Reading a minibinder's interface with an RNA signal recognition particle protein

The target is an RNA signal recognition particle protein, or possibly one domain of it: MKKNKENYVDGFLLVVPKEKVEEYKKMAEGAKKLWLQHGALDYKECIGEDLNPKPPEGAPEIPLPRSFIEAAGAKPDETVWFSFIVFESRKHRDQVNAKVMVDMEKEMKDFKDKSMPLDIGRVFYGGFKVEVGG

The starting design is a 79-residue minibinder: EELTEEEKKALELFRKGMELFRKIAKIADEDPDNDEAYDEVMKEFKKKFYDRFFLFKMGFFFGDEKFKESRERIRKYLQ

In silico complex, binder last:
């Protein structure tokens, strides 16, 4: 029986052009506040750093894991991000996301257009049930 | 300014989706453990929206720079 309340995660894999990283971080700070205010348990935006590790010289020839650069389709002038939001359950996730969407609608009606500095059509997004956690 | 046909369809989808989000938010505020009410709204969500990534699609419409002019036209229409 799980003792942890962190049982559902929304996950994101996305690309941000290098020249827009600081703009993305500013938007992400606002998004973090919004999700946490409505009860998300954690919010992380993780920029890729060690995405092409090389095997040691002389290592056995075995299949290598595929890279997040390839998965995201990132170009040399783009950064790769792995981001996630943690919730208590699927229901809690849907409730928090609904409240966030309501607030975002209000911001749009109040002339607060906050364009994201990325191509949303290239974003991978989905919900994941935690099967092994702490 | 008049909305394009594609923008009219997006606005209709947006309004229907926001109606469901407001229902979920109300349940969460008033009775967060009411599984029956939550399940009923989620049935309607699945019935009307076959795509389980509806939140992502709404964010797509409202977040992507390439749709900025469409968002501005829709926002003025909502005024």
């Amino acid at each position: 029986m799980k003792k942890n309340k962190e049982n559902y995660v929304d996950g994101f894999l996305l690309v941000v052009p290098k020249e827009k990283v600081e703009e993305y971080k500013k938007m992400a700070e606002g998004a973090k506040k919004l999700w946490l205010q409505h009860g998300a348990l954690d919010y992380k935006e993780c920029i890729g750093e060690d995405l092409n590790p090389k095997p040691p010289e002389g290592a056995p020839e075995i299949p290598l894991p595929r890279s997040f650069i390839e998965a995201a389709g990132a170009k040399p002038d783009e950064t790769v991000w792995f981001s996630f939001i943690v919730f208590e359950s699927r229901k809690h996730r849907d409730q928090v996301n609904a409240k966030v969407m309501v607030d975002m609608e209000k911001e749009m009606k109040d002339f607060k257009d906050k364009s994201m500095p990325l191509d949303i059509g290239r974003v991978f997004y989905g919900g994941f049930k935690v099967e092994v956690g702490g | 300014e008049e909305l394009t046909e594609e923008e009219k369809k997006a606005l209709e989808l947006f309004r229907k989706g926001m109606e469901l989000f407001r229902k979920i938010a109300k349940i969460a505020d008033e009775d967060p453990d009411n599984d029956e009410a939550y399940d009923e709204v989620m049935k309607e969500f699945k019935k009307k929206f076959y795509d389980r990534f509806f939140l992502f699609k709404m964010g797509f419409f409202f977040g992507d720079e390439k749709f900025k002019e469409s968002r501005e036209r829709i926002r003025k229409y909502l005024q």

The site follows a target helix from Lys91 to Lys109, where charged and polar side chains surround the greasy Ala98, Met101, Val102 and Met108, and continues into the loop beyond. The binder meets it with four helices and their connecting loops. Every structure and outcome here comes from computation, and none has been measured. All swaps are in the binder, and each design is built from and compared with the best design so far.

What does F62Y, in helix 3, do?

Prediction: The calculation shows no preference. Like the phenylalanine, the tyrosine rests against target Met108, and it adds hydrogen bonds to the backbones of target Met104 and Met116. Nearby, the binder loses polar links to target Ser115, Asp119 and Ile120, which may offset the gain.

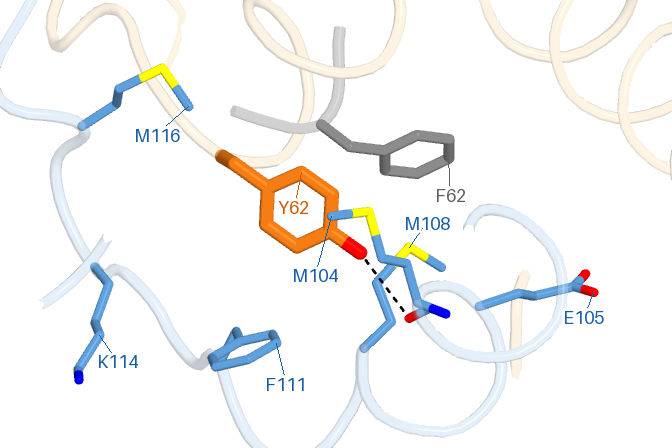
F62Y is shown near target Met104, Met108 and Met116, with the old side chain gray, the new one orange and target residues blue. These views use one predicted model apiece and draw its polar contacts as dashes; the text goes by what most predictions agree on, which may be fewer bonds.

How does D29S/D33Q/Y38H fare, spanning helix 1 to helix 2?

Prediction: Binding is expected to stay about the same. Serine gives up the salt bridge from binder Asp29 to target Lys99, and position 33 only grazes target Lys91 before and after. His38 keeps the tyrosine's packing against target Lys91 and Asp94 but lacks its hydrogen bond to Asp94. Gains and losses could be masking each other.

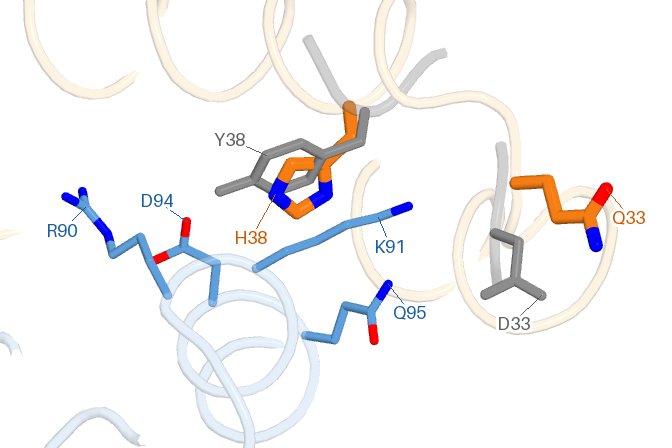
Y38H and D33Q are shown beside target Lys91, Asp94 and Gln95.

What follows from D35H/R71L, in helices 2 and 4?

Prediction: This design is predicted to bind more weakly. Histidine still hydrogen bonds to target Lys91, but without the aspartate's salt bridge. Leucine cannot reproduce the arginine's salt bridge to target Asp113 or its hydrogen bond to Ser115. Each swap removes a charge pair, so either may be responsible.

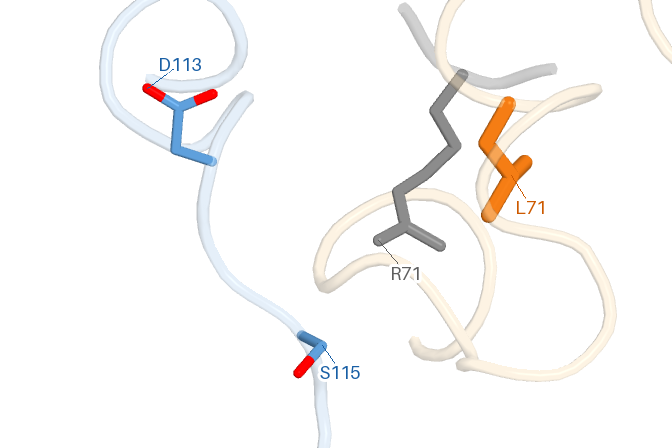
R71L is shown with target Asp113 and Ser115.

What about D64N, in the loop after helix 3?

Prediction: Modelled binding hardly changes. Binder Asp64 sits close to the like charge of target Asp119, but it also lies against target Ile120 and hydrogen bonds to its backbone. Neutral asparagine removes the repulsion and loses the Ile120 contacts too, plausibly an even trade.

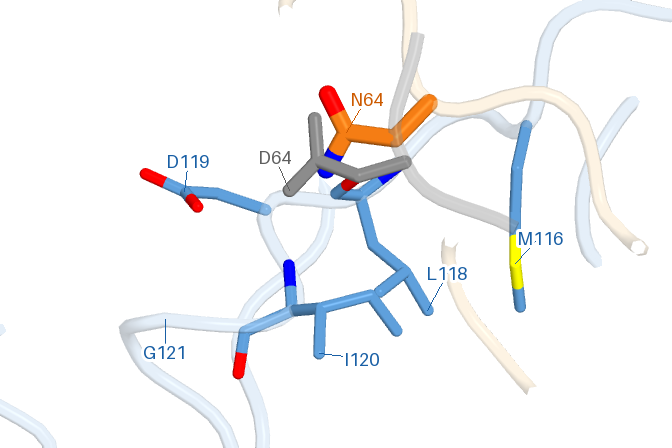
D64N is shown near target Met116, Asp119 and Ile120.

Where does M58S, in helix 3, leave the design?

Prediction: It comes out roughly level. The methionine lies against target Met101, while the small serine makes no lasting contact. That packing appears dispensable, perhaps because binder Met18, Phe21 and Leu55 also meet Met101 in the starting design.

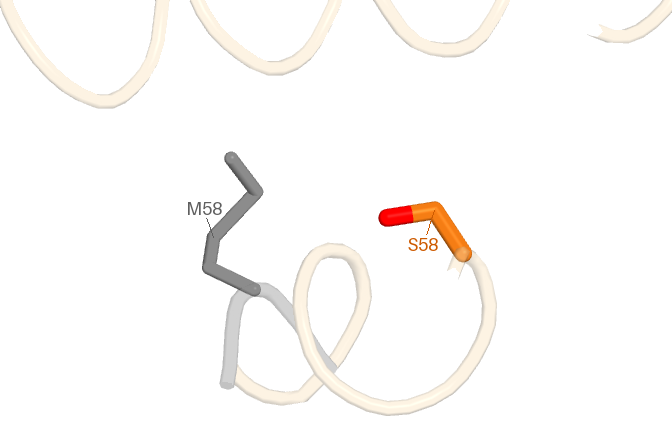
M58S is shown with the old binder laid onto the new pose and no target residue near enough to draw.

How does R22K/I24V/F53S, in helices 1 and 3, compare?

Prediction: The calculation rates it about equal. Lysine preserves the arginine's salt bridge to target Glu105, and valine covers target Gln95 and Ala98 as isoleucine does. Position 53 has no steady contact either way. Keeping the charge at 22 and the branched greasy shape at 24 seems to be enough.

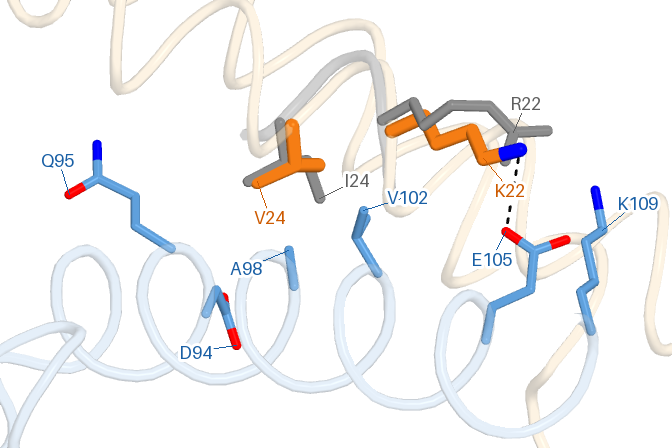
I24V and R22K are shown with target Gln95, Ala98 and Glu105.

What happens with Y38H alone, in helix 2?

Prediction: The swap is favored by the calculation, and this becomes the best design so far. Histidine gives up the tyrosine's hydrogen bond to target Asp94 but extends its packing from target Lys91 and Asp94 to Gln95. Binder Asp33 gains a salt bridge to Lys91, and binder Arg75 bonds to the backbone of target Met108. The smaller polar ring may let this end settle closer. The earlier design with His38 lacked Asp29 and Asp33, which could explain why it showed no gain.

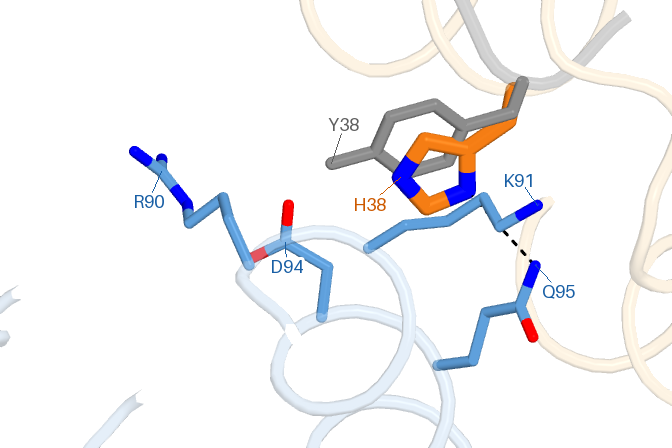
Y38H is shown among target Lys91, Asp94 and Gln95.

With His38 in place, what does M18F/R22L/R75Y do in helices 1 and 4?

Prediction: It is predicted to bind far more weakly. Phe18 keeps the methionine's contacts with target Val102 and Glu105 but misses Met101. Leu22 touches target Val102 in place of the salt bridge to Glu105. Tyr75 retains the bond to target Met108's backbone but loses the salt bridge to Asp113. Lost charge pairing and a poorer fit over Met101 are both plausible causes.

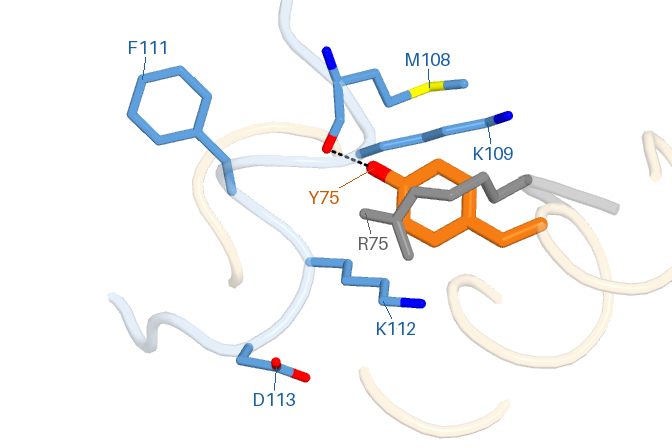
R75Y is shown with target Met108, Lys112 and Asp113.

How is F21Y/R75L, also in helices 1 and 4, received?

Prediction: No real change in binding is expected. Tyrosine covers target Ala98 and Met101 just as phenylalanine does. Leu75 lies against target Met108 and Lys112, without the arginine's backbone bond or its salt bridge to Asp113. Since that bridge can go at little cost, the previous design's drop more likely involves position 18 or 22.

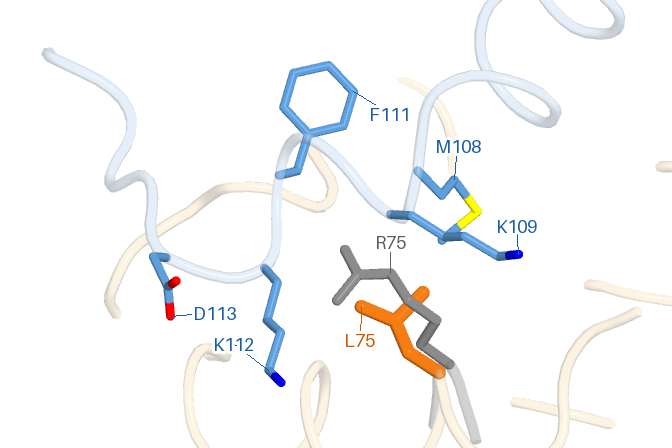
R75L is shown beside target Met108, Lys112 and Asp113.

And F21Y by itself?

Prediction: The calculation neither favors nor disfavors it. The ring stays on target Ala98 and Met101, and the added hydroxyl finds no target partner. This patch seems to accept either aromatic side chain.

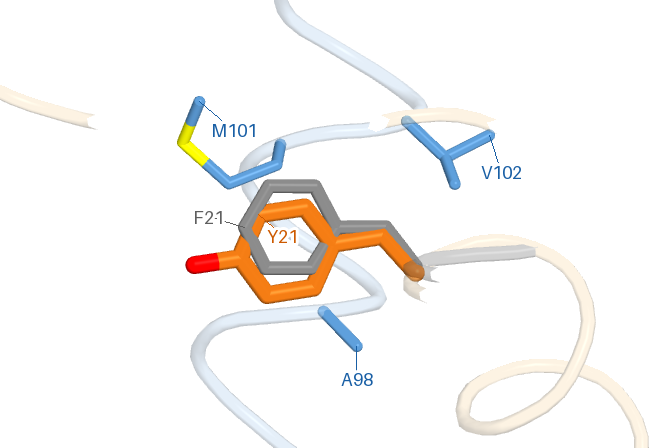
F21Y is shown with target Ala98, Met101 and Val102.

What comes of D29E/H38S/F62M, spread across three helices?

Prediction: The design is strongly disfavored by the calculation. Glu29 keeps the salt bridge to target Lys99. Ser38, however, only brushes target Gln95, where histidine rests on Lys91, Asp94 and Gln95, and binder Asp33 loses its bridge to Lys91. Met62 contacts target Met27 rather than the phenylalanine's Met104, suggesting a shifted pose. Losing either ring could be the cause.

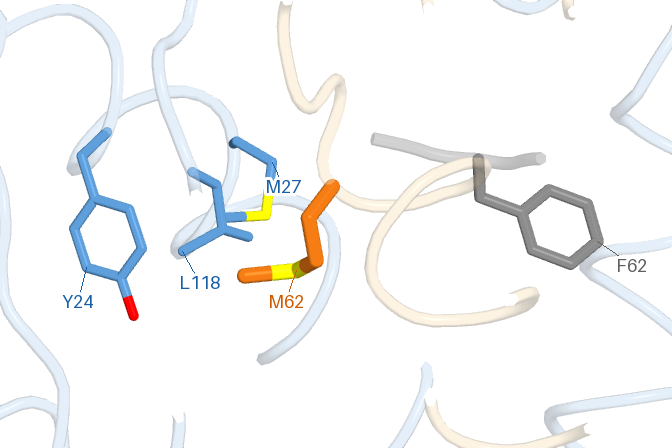
F62M is shown with target Tyr24, Met27 and Leu118, the old binder laid onto the new pose.

What is the effect of A10I/F21Y/K57F, in helices 1 and 3?

Prediction: Tighter binding is predicted, and all three swaps carry forward in the best design so far. Tyr21 keeps the same contacts with target Ala98 and Met101, and positions 10 and 57 have no steady target contact before or after. Elsewhere, binder Phe53 and Phe54 gain packing on target Met101, with Phe54 also reaching Trp35, while binder Gly63 and Asp64 let go of the target loop. Because F21Y alone is neutral, the other swaps may help by repositioning helix 3, though neither is isolated.

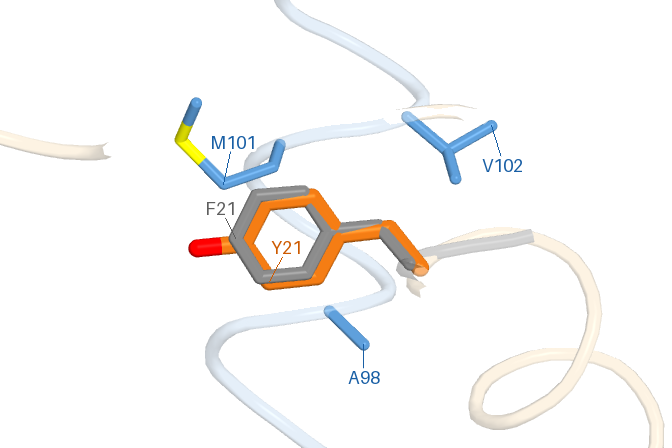
F21Y is shown against target Ala98, Met101 and Val102.

How does this new background take M42R/K46Q/R75L, in helices 2 and 4?

Prediction: The calculation disfavors the combination. Arg42 abandons the methionine's packing on target Asp94 and puts a positive charge near target Arg90, although Gln46 removes a similar repulsion. Leu75 touches target Met108 instead of Lys109 and Phe111, losing a bond to the Phe111 backbone. R75L was tolerated earlier, which casts suspicion on Arg42, but the background has since changed.

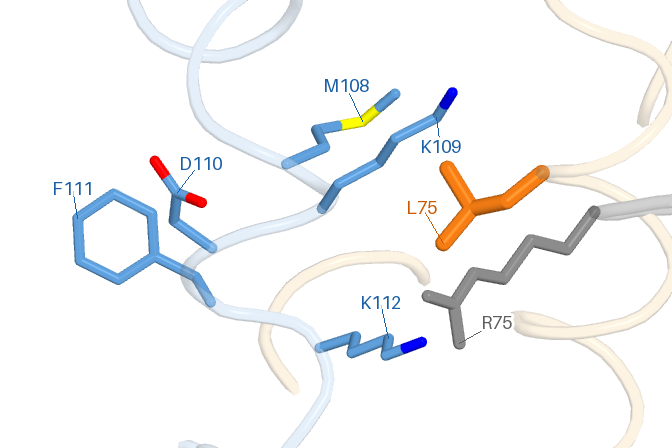
R75L is shown near target Met108, Lys109 and Phe111.

What does Y50L, in the loop before helix 3, bring?

Prediction: Computed binding is much the same. The tyrosine lies against target Arg90 and Arg93 and hydrogen bonds to Arg93 and Asp94, whereas leucine makes no lasting contact. New packing by binder Leu55 on target Phe12 may compensate, but the contacts do not clearly explain so small an effect.

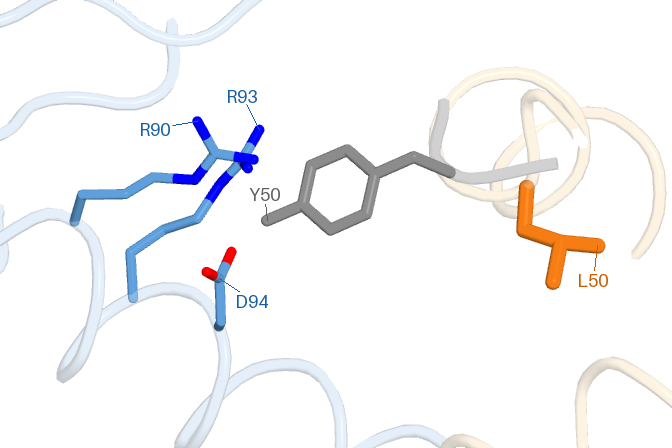
Y50L is shown with target Arg90, Arg93 and Asp94.

What about H38Y/Y50Q, in helix 2 and the following loop?

Prediction: Weaker binding is expected. Tyr38 regains its hydrogen bond to target Asp94 but loses the histidine's contact with Gln95, and binder Asp33 no longer pairs with target Lys91. Gln50 drops the tyrosine's contacts, as leucine did without penalty. That points to position 38 and mirrors the earlier gain from Y38H.

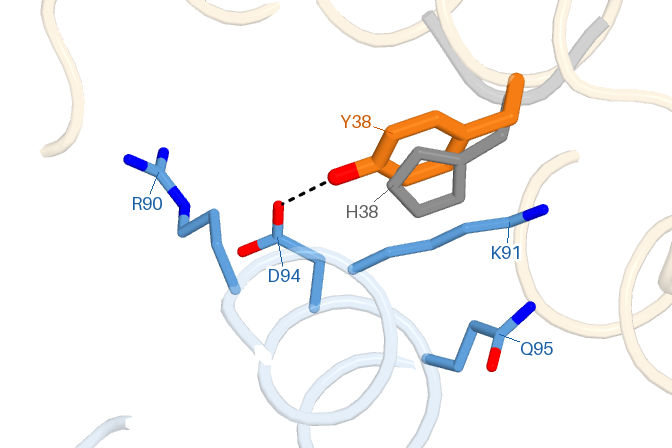
H38Y is shown among target Lys91, Asp94 and Gln95.

How does I27N/H38D/F54Y do, with a swap in each of the first three helices?

Prediction: This design is disfavored by the calculation. Asn27 loses a marginal touch on target Gln95. Asp38 forms a salt bridge with target Lys91 and a hydrogen bond to Gln95, but no longer packs on Asp94, a like charge, and binder Asp33 loses its own bridge to Lys91. Tyr54 keeps the packing on target Trp35, Met101 and Tyr125 and adds a hydrogen bond to Tyr125. New polar bonds do not guarantee a gain, and the cost cannot be assigned to one swap.

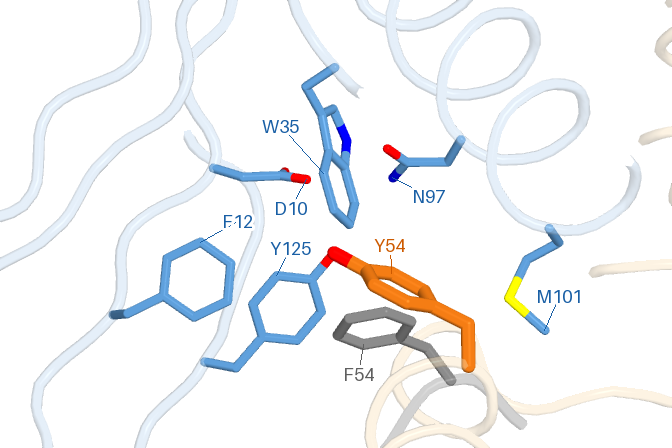
F54Y is shown with target Trp35, Asn97, Met101 and Tyr125.

Where does D51A/F61L, in helix 3 and the loop before it, land?

Prediction: It is modelled as binding more weakly. Alanine removes the salt bridge from binder Asp51 to target Arg93. Leu61 keeps the phenylalanine's contact with target Met108 and adds Met104, while binder Met58 loses Met104 and His38 loses target Gln95. Either the missing charge or the rearranged packing could account for the drop.

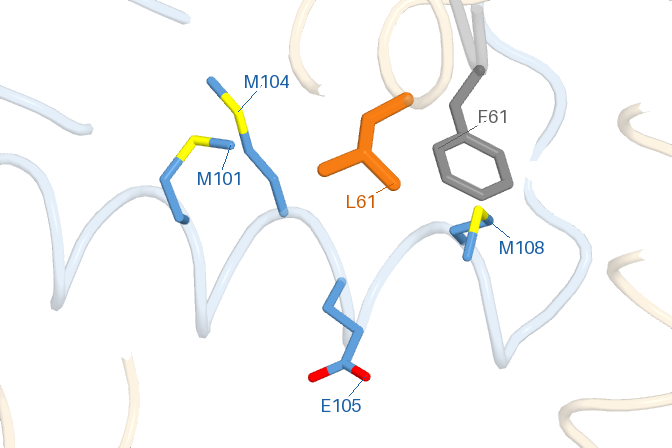
F61L is shown with target Met101, Met104 and Met108, the old binder laid onto the new pose.

What does E40A/Y77E, in helices 2 and 4, do?

Prediction: The pair is favored by the calculation, and both swaps are kept. Neither position makes steady contact with the target before or after. Binder Arg75 gains a bond to the backbone of target Asp110, and binder Lys76 settles against target Phe111. The effect is presumably indirect, perhaps through the seating of helix 4.

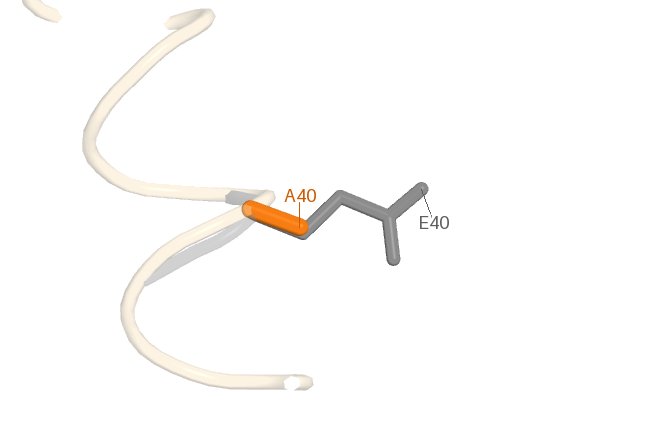
E40A is shown with no target residue close enough to draw.

That design, carrying A10I/F21Y/Y38H/E40A/K57F/Y77E, is the best overall, with a confidently modelled interface and predicted binding far tighter than at the start: EELTEEEKKILELFRKGMELYRKIAKIADEDPDNDEAHDAVMKEFKKKFYDRFFLFFMGFFFGDEKFKESRERIRKELQ

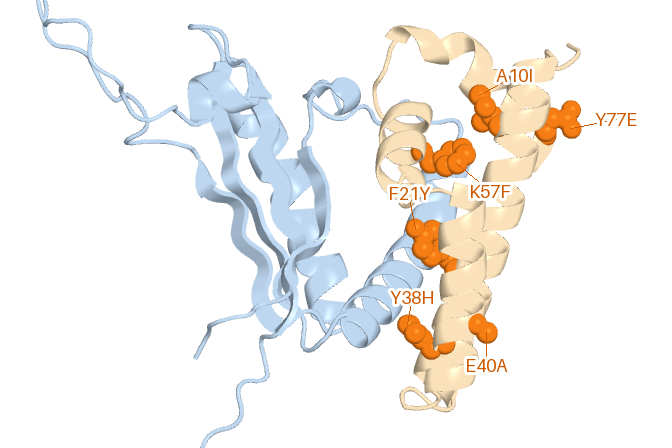
The whole final complex is shown with the target pale blue, the binder pale orange and side chains that differ from the start as orange spheres.

The predictions favor a greasy center with matched charges around it. Binder Phe14, Met18 and an aromatic ring at 21 cover the target helix from Ala98 to Met108. Phe54 reaches target Phe12, Trp35, Met101 and Tyr125, while the rings at 61 and 62 meet target Met108. At the polar end, histidine is the preferred side chain tried at binder 38, against target Lys91, Asp94 and Gln95. The favored designs keep acids at binder 33 and 35 for target Lys91 and at 29 for Lys99, and a positive charge at 22 for target Glu105.

Binder positions 50, 58 and 64 tolerate the swaps tried, and positions without direct contact deserve attention, since they feature in two of the gains. The calculation argues against combinations that replace His38, put arginine at 42 near target Arg90, shrink the rings at 61 or 62, or remove the charges at 22, 35, 51 or 71. These warnings come mostly from grouped swaps, so they are less certain for any single position.